# Tuning a minibinder against a ChrR-like cupin

The target is a ChrR-like cupin domain-containing protein from Pedobacter ginsenosidimutans.

Target sequence: MKYQHIKPEDFIWMESEIGIQTARFSDFGVIMSVVRGKKGTTSKSHSHSEGSYIFIVSGKVKIDEFILEPGTAGACRPGAGHYQQTFLEDSEYIVCRSAKDSITLEEV

The starting design is a 72-residue minibinder: NIVKLVKGKNAEEIKEVLKDIKVEDPEEIEKVLEEAGSPEAAKEVAKFIVQNNDKLSIDALRVLREAIKAGQ

The predicted pose of the binder on its target:
Amino acid sequence: MKYQHIKPEDFIWMESEIGIQTARFSDFGVIMSVVRGKKGTTSKSHSHSEGSYIFIVSGKVKIDEFILEPGTAGACRPGAGHYQQTFLEDSEYIVCRSAKDSITLEEV
Amino acid sequence: NIVKLVKGKNAEEIKEVLKDIKVEDPEEIEKVLEEAGSPEAAKEVAKFIVQNNDKLSIDALRVLREAIKAGQ
Repeated sequence: MKYQHIKPEDFIWMESEIGIQTARFSDFGVIMSVVRGKKGTTSKSHSHSEGSYIFIVSGKVKIDEFILEPGTAGACRPGAGHYQQTFLEDSEYIVCRSAKDSITLEEV
Repeated sequence: NIVKLVKGKNAEEIKEVLKDIKVEDPEEIEKVLEEAGSPEAAKEVAKFIVQNNDKLSIDALRVLREAIKAGQ
């Protein structure tokens, strides 16, 4: 098995919402997303069928009443309700979740 | 066997085939991009693949990124 990597300048960014860009990597039954949000952006509320882990790389992100700073690790339970997310600064975080998906997407 | 389905097609025709058939294997992606026939066409097809498949490995993304760069 060969080790593989891709540098940030070669990520393919897609705008998932206005002010939010995402680079998504999927393999091994895992989806890893690198998310960048501009200061002042509030993401639309969304729910997920799968649990996820989040890690704050830089900036400052508010999720509901919680303010997350770099180095913070968090988790969302499977089937958890909608979360509101606001980028208090230009921020980057990583989200990891299962690629096992019985349902594809939920638009908000 | 996606390569056979796109052989001889231009970028628009290739994208039409790819609406229904998701290509994920890096080697198959590379061959599909070669069939596009030009760097500009390959870039269009590569962007379409990224937009229409959310289960792409790092290897597949590297192939697609190179095609996007080459068509700039």

The site combines the target's N-terminal stretch (Gln4, His5, Ile6 and the acidic Asp10) with strands carrying Ile12, Met14 and Arg24 through Asp27. The binder meets it with helices 4 and 5 and the loop between them. All structures and outcomes here are computed, and none has been measured in the laboratory. Each round modifies the current lead, the best design up to that point.

## 1. Asp54Trp and Ile58Tyr

Aromatic rings replace binder Asp54, a loop residue salt-bridged to target Arg24, and Ile58, which rests against target His5, Ile6 and Phe25 from helix 5. The result is a predicted loss. No reliable binding geometry emerges; crowding is plausible, but either replacement could be responsible.

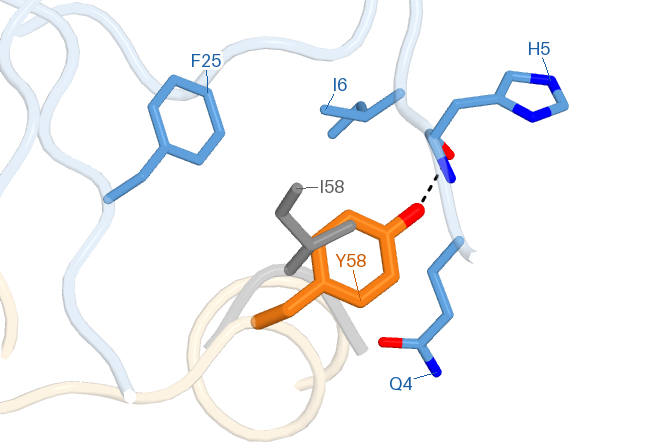
Ile58Tyr near target Gln4, His5, Ile6 and Phe25, with the old side chain gray, the new one orange and target residues blue. Each close-up shows one of several predicted models, with close polar atoms joined by dashes; the text follows the consensus of the predictions, so the two can differ.

## 2. Gln51Leu, Lys55Gln and Leu61Pro

Binder Gln51 touches target Met14, Lys55 hydrogen-bonds to the backbone of target Ala99, and Leu61 lies against target Phe25. Replacing all three weakens the modelled interaction and leaves the binder's placement uncertain. Proline may disrupt helix 5, though its effect is not isolated.

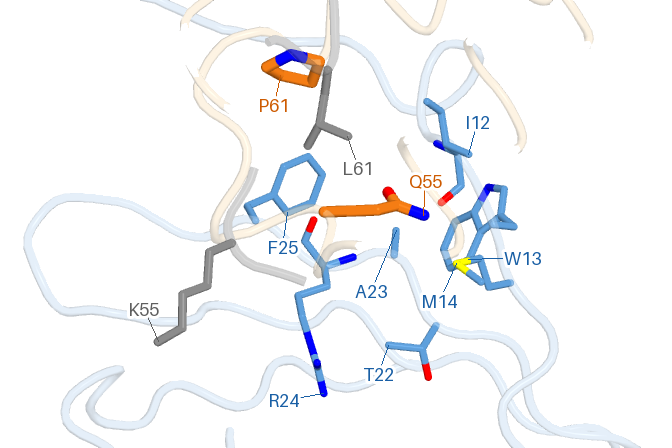
Lys55Gln and Leu61Pro overlaid on the earlier complex, with target Ile12, Met14, Arg24 and Phe25.

## 3. Leu64Phe and Arg65Glu

On binder helix 5, Leu64 grazes target Ile12, while Arg65 leans on target Asp10 and Ile12. The variant underperforms in silico, with no dependable docking arrangement. Glutamate might repel Asp10, or the larger phenylalanine might fit poorly.

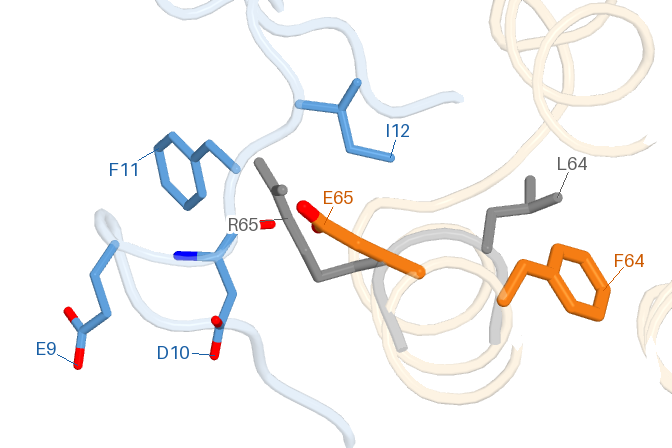
Arg65Glu and Leu64Phe overlaid on the earlier complex, beside target Glu9 through Ile12.

## 4. Asp54Tyr and Ile58Asn

This pair changes binder Asp54, the charged partner of target Arg24, and Ile58, which sits against target His5, Ile6 and Phe25. It is expected to hurt binding. The new contacts cannot be trusted, but giving up a salt bridge or placing an amide against nonpolar groups could each be costly.

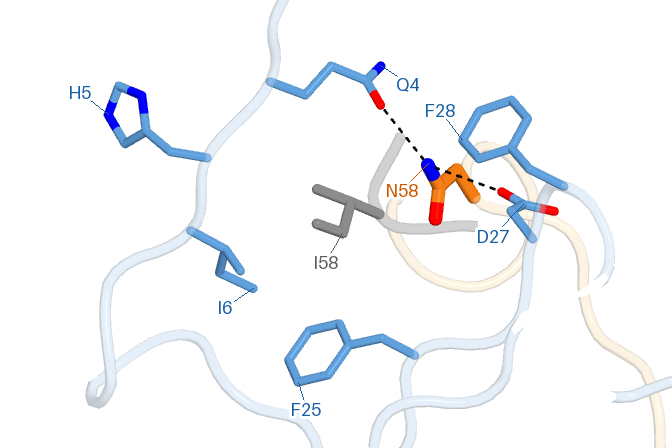
Ile58Asn among target Gln4, His5, Ile6 and Phe25.

## 5. Ser57Lys

In the binder's loop, Ser57 shares a backbone hydrogen bond with target Ser26 and touches target Asp27. Lysine brings a predicted loss, so the starting design remains the current lead. The complex is poorly defined, perhaps because a long side chain cannot fit where the backbones meet, despite the nearby negative charge.

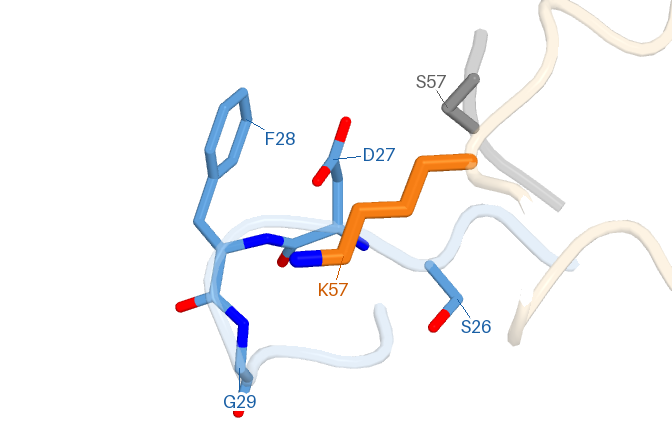
Ser57Lys overlaid on the earlier complex, beside target Ser26 through Gly29.

## 6. Asp54Gln

A neutral amide replaces binder Asp54, which lies against target Arg24 and pairs with its charge. The prediction is essentially unchanged, and the current lead stays. Gln54 still touches Arg24 without the salt bridge, suggesting that this charge pair contributes little.

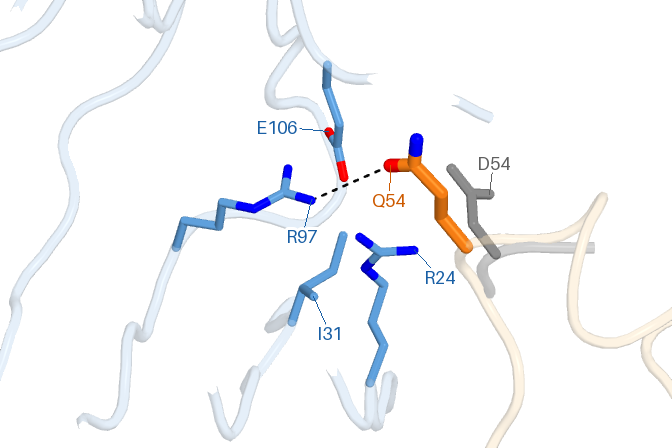
Asp54Gln with target Arg24, Ile31, Arg97 and Glu106.

## 7. Lys69Arg

Near the end of binder helix 5, Lys69 forms a salt bridge with target Asp10. Arginine gives a predicted gain, and this variant becomes the current lead. The bridge persists, and binder Asp59 gains a backbone hydrogen bond with target Gln4. Arginine's broad guanidinium group may engage the carboxylate more favorably.

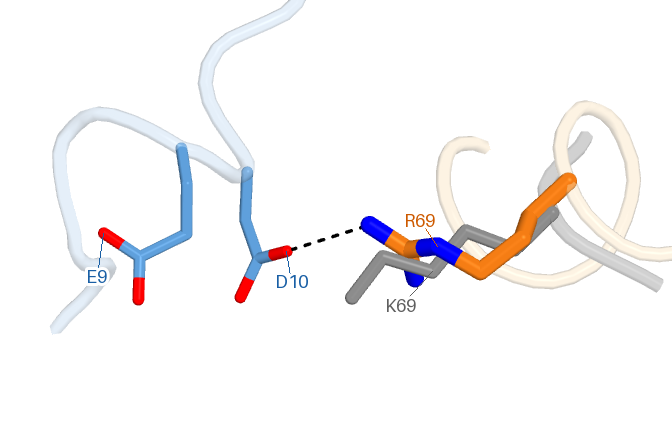
Lys69Arg beside target Glu9 and Asp10.

## 8. Arg65Lys

Binder Arg65 now hydrogen-bonds to the backbone of target Asp10 and Phe11, besides touching Asp10 and Ile12. With lysine, the modelled interaction gets weaker, and the variant is set aside. Lys65 keeps the packing but loses those bonds, a possible cause in this setting. Binder Asp59 also loses its backbone bond with target Gln4, and Arg62 leaves target Ile6.

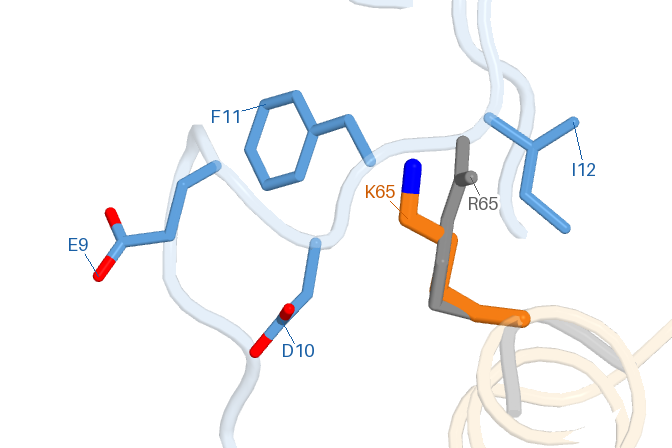
Arg65Lys beside target Glu9, Asp10, Phe11 and Ile12.

## 9. Asp59Asn

Binder Asp59 meets target Gln4 through packing and a backbone hydrogen bond. Its uncharged counterpart underperforms in silico and is dropped. No trustworthy bound arrangement is available to explain why, although the similar shapes of the two residues hint that charge matters.

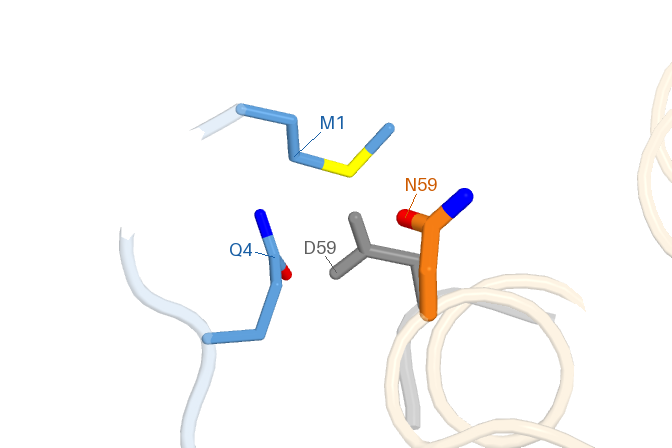
Asp59Asn near target Met1 and Gln4.

## 10. Asp59Lys and Arg62Tyr

Binder Asp59 contacts target Gln4, while Arg62 bonds to the backbone of target His5 and touches Ile6. Together the replacements leave predicted binding about level, and neither is kept. Lys59 only skims Gln4, but Tyr62 lies against Ile6 and hydrogen-bonds to target Asp10. Contacts also shift along binder helix 4 and the loop, so gains and losses may cancel.

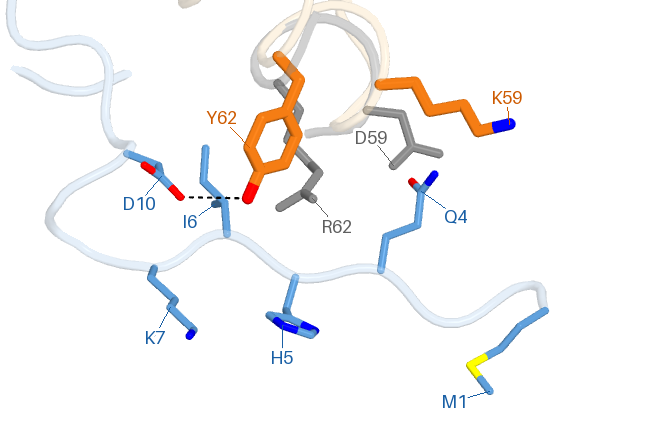
Arg62Tyr and Asp59Lys with target Gln4, His5, Ile6 and Asp10.

## 11. Lys55Tyr, Ile58Trp and Arg65Leu

Binder Lys55 has only glancing contact with target Ser26 and Ala99. Ile58 nestles among target Gln4, His5, Ile6 and Phe25, and Arg65 engages target Asp10 through Ile12. The predicted loss is large, and the current lead stands. With the binder's position unresolved, tryptophan's bulk and leucine's inability to make side-chain hydrogen bonds are only candidate explanations.

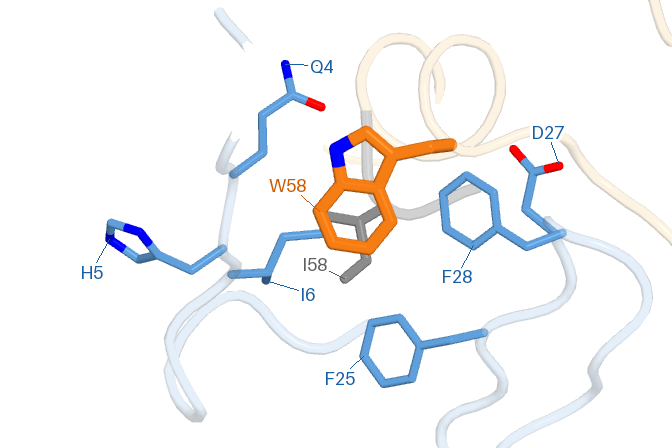
Ile58Trp among target Gln4, His5, Ile6 and Phe25.

## 12. Glu24Asn and Arg65Lys

Binder Glu24 sits in a loop without lasting target contact, whereas Arg65 bonds to the backbone of target Asp10 and Phe11. The pair outperforms the current lead in silico and is carried forward.

Lys65 touches target Asp10, Phe11 and Ile12, this time retaining the Phe11 backbone bond. Binder Lys47 reaches target Met14, and Val50 and Asn53 gain backbone hydrogen bonds with target Arg24, while some packing elsewhere is lost. Since Arg65Lys alone is unfavorable, Asn24 appears to help indirectly; it makes no steady target contact that explains how.

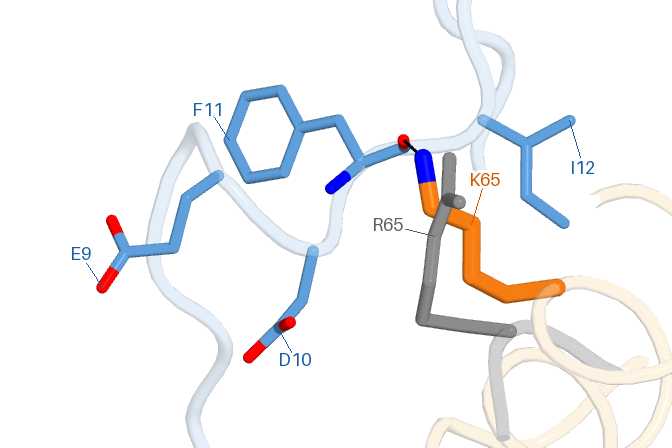
Arg65Lys with target Glu9 through Ile12.

## 13. Glu27Lys, Lys47Tyr and Lys55Asn

In the binder, Glu27 on helix 3 has no persistent target partner, Lys47 on helix 4 touches target Met14, and Lys55 brushes target Ser26 and Asp27. The modelled interaction gets stronger, and all three replacements join the current lead. Tyr47 spans target Ile12 and Met14, while Lys27 stays unengaged and Asn55 remains marginal. A ring covering that nonpolar patch is a plausible reason, though it is not tested alone.

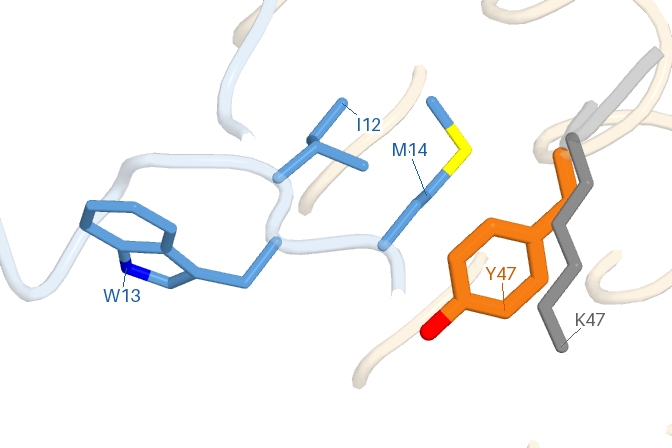
Lys47Tyr beside target Ile12, Trp13 and Met14.

## 14. Leu61Ala and Lys65Met

Binder Leu61 rests on target Phe25, and Lys65 runs along target Asp10 through Ile12, bonding to the Phe11 backbone. These replacements are expected to hurt substantially and are discarded. Ala61 still reaches Phe25 but offers less surface, and Met65 keeps some packing without the hydrogen bond. Binder Tyr47 also leaves target Ile12 and Met14, suggesting that the disturbance spreads across the interface.

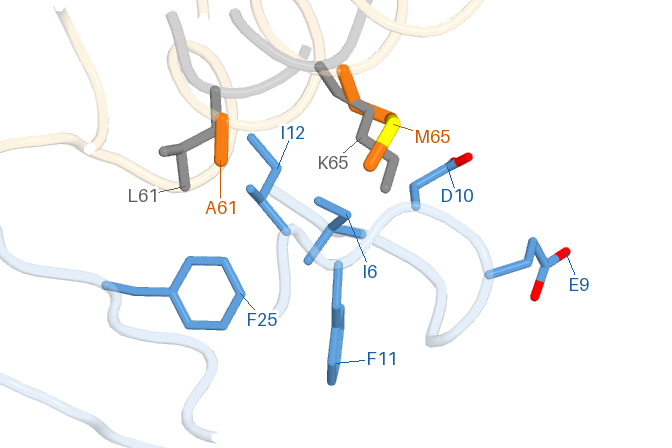
Lys65Met and Leu61Ala with target Asp10, Phe11, Ile12 and Phe25.

## 15. Asp59Glu and Leu64Val

Binder Asp59 hydrogen-bonds to target Gln4, and Leu64 hardly reaches target Ile12. A large predicted loss follows, leaving the current lead in place. Val64 now sits against Ile12 and the loop gains contacts, but Glu59 loses the Gln4 bond, binder Asp54 its bond to target Ser26, and Tyr47 its hold on target Ile12 and Met14. Even conservative replacements may shift how the helices sit.

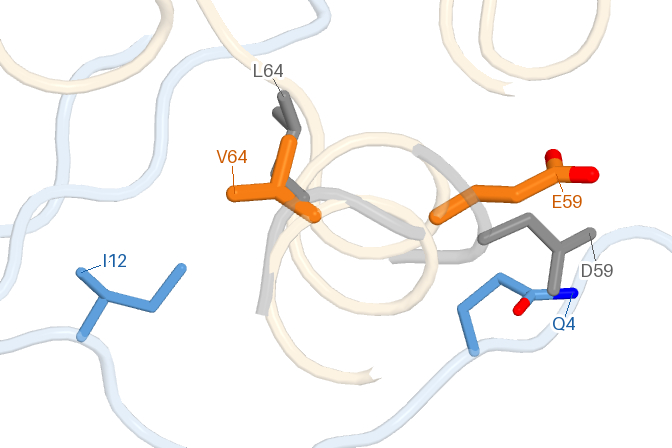
Asp59Glu and Leu64Val with target Gln4 and Ile12.

## 16. Asp54Glu and Asn55Gly

Binder Asp54 forms a salt bridge with target Arg24 and a hydrogen bond with Ser26, while binder Asn55 skims target Ser26 through Phe28. The pair is expected to help and enters the current lead.

Glu54 now bridges to target Arg97, and Gly55 makes only light contact. Binder Ser57 regains its backbone bond with target Ser26 and its contact with Asp27, and Ile58 again touches target His5, although Gln51 and Lys65 lose some packing. Glutamate's reach and glycine's flexibility may together let the loop settle along the strand.

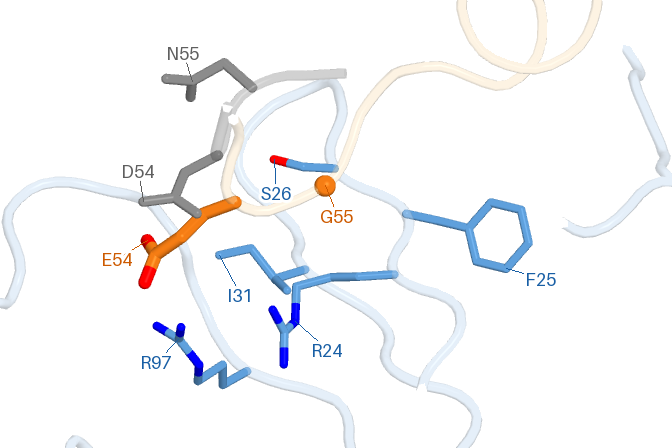
Asp54Glu and Asn55Gly near target Arg24, Ser26 and Arg97, with the old binder overlaid on the new complex.

## The resulting design

The best design overall comes from round 16: NIVKLVKGKNAEEIKEVLKDIKVNDPKEIEKVLEEAGSPEAAKEVAYFIVQNNEGLSIDALRVLKEAIRAGQ

It carries Glu24Asn, Glu27Lys, Lys47Tyr, Asp54Glu, Lys55Gly, Arg65Lys and Lys69Arg. It far outperforms the starting design in silico, and its interface is predicted with confidence.

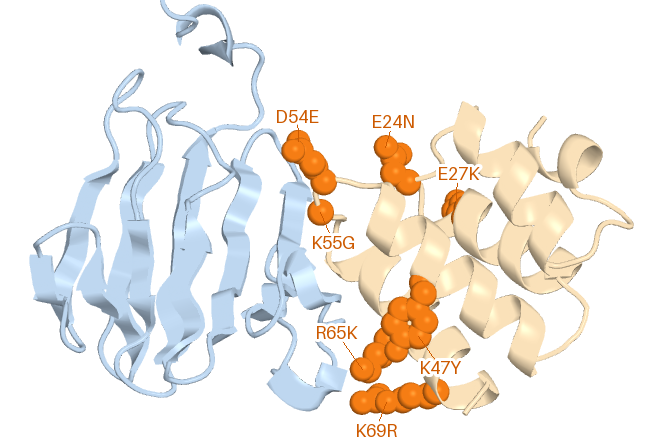
The final complex, with the target pale blue, the binder pale orange and side chains that differ from the start as orange spheres.

## What this target wants from a binder

The predictions favor nonpolar cover for two target patches. Binder Tyr47 and Val50 lie over target Ile12 and Met14, with Ile68 also on Ile12. Binder Ile58 and Leu61 supply medium-sized aliphatic side chains at target Phe25, with Ile58 extending to Ile6.

In the favored loop, binder Leu56 and a small Ser57 pair their backbones with target Ser26, while Glu54, next to a flexible Gly55, reaches target Arg97. Along helix 5, Asp59 hydrogen-bonds to target Gln4, positively charged Arg62 and Arg69 pair with target Asp10, and a basic residue at 65 bonds to the target Phe11 backbone. Lysine improves on arginine there only when accompanied by Glu24Asn.

The models disfavor Ser57Lys and Asp59Asn individually. On the less direct evidence of combined replacements, they also argue against aromatic or polar residues at binder position 58, proline or alanine at 61, acidic or nonpolar residues at 65, and Asp59Glu together with Leu64Val.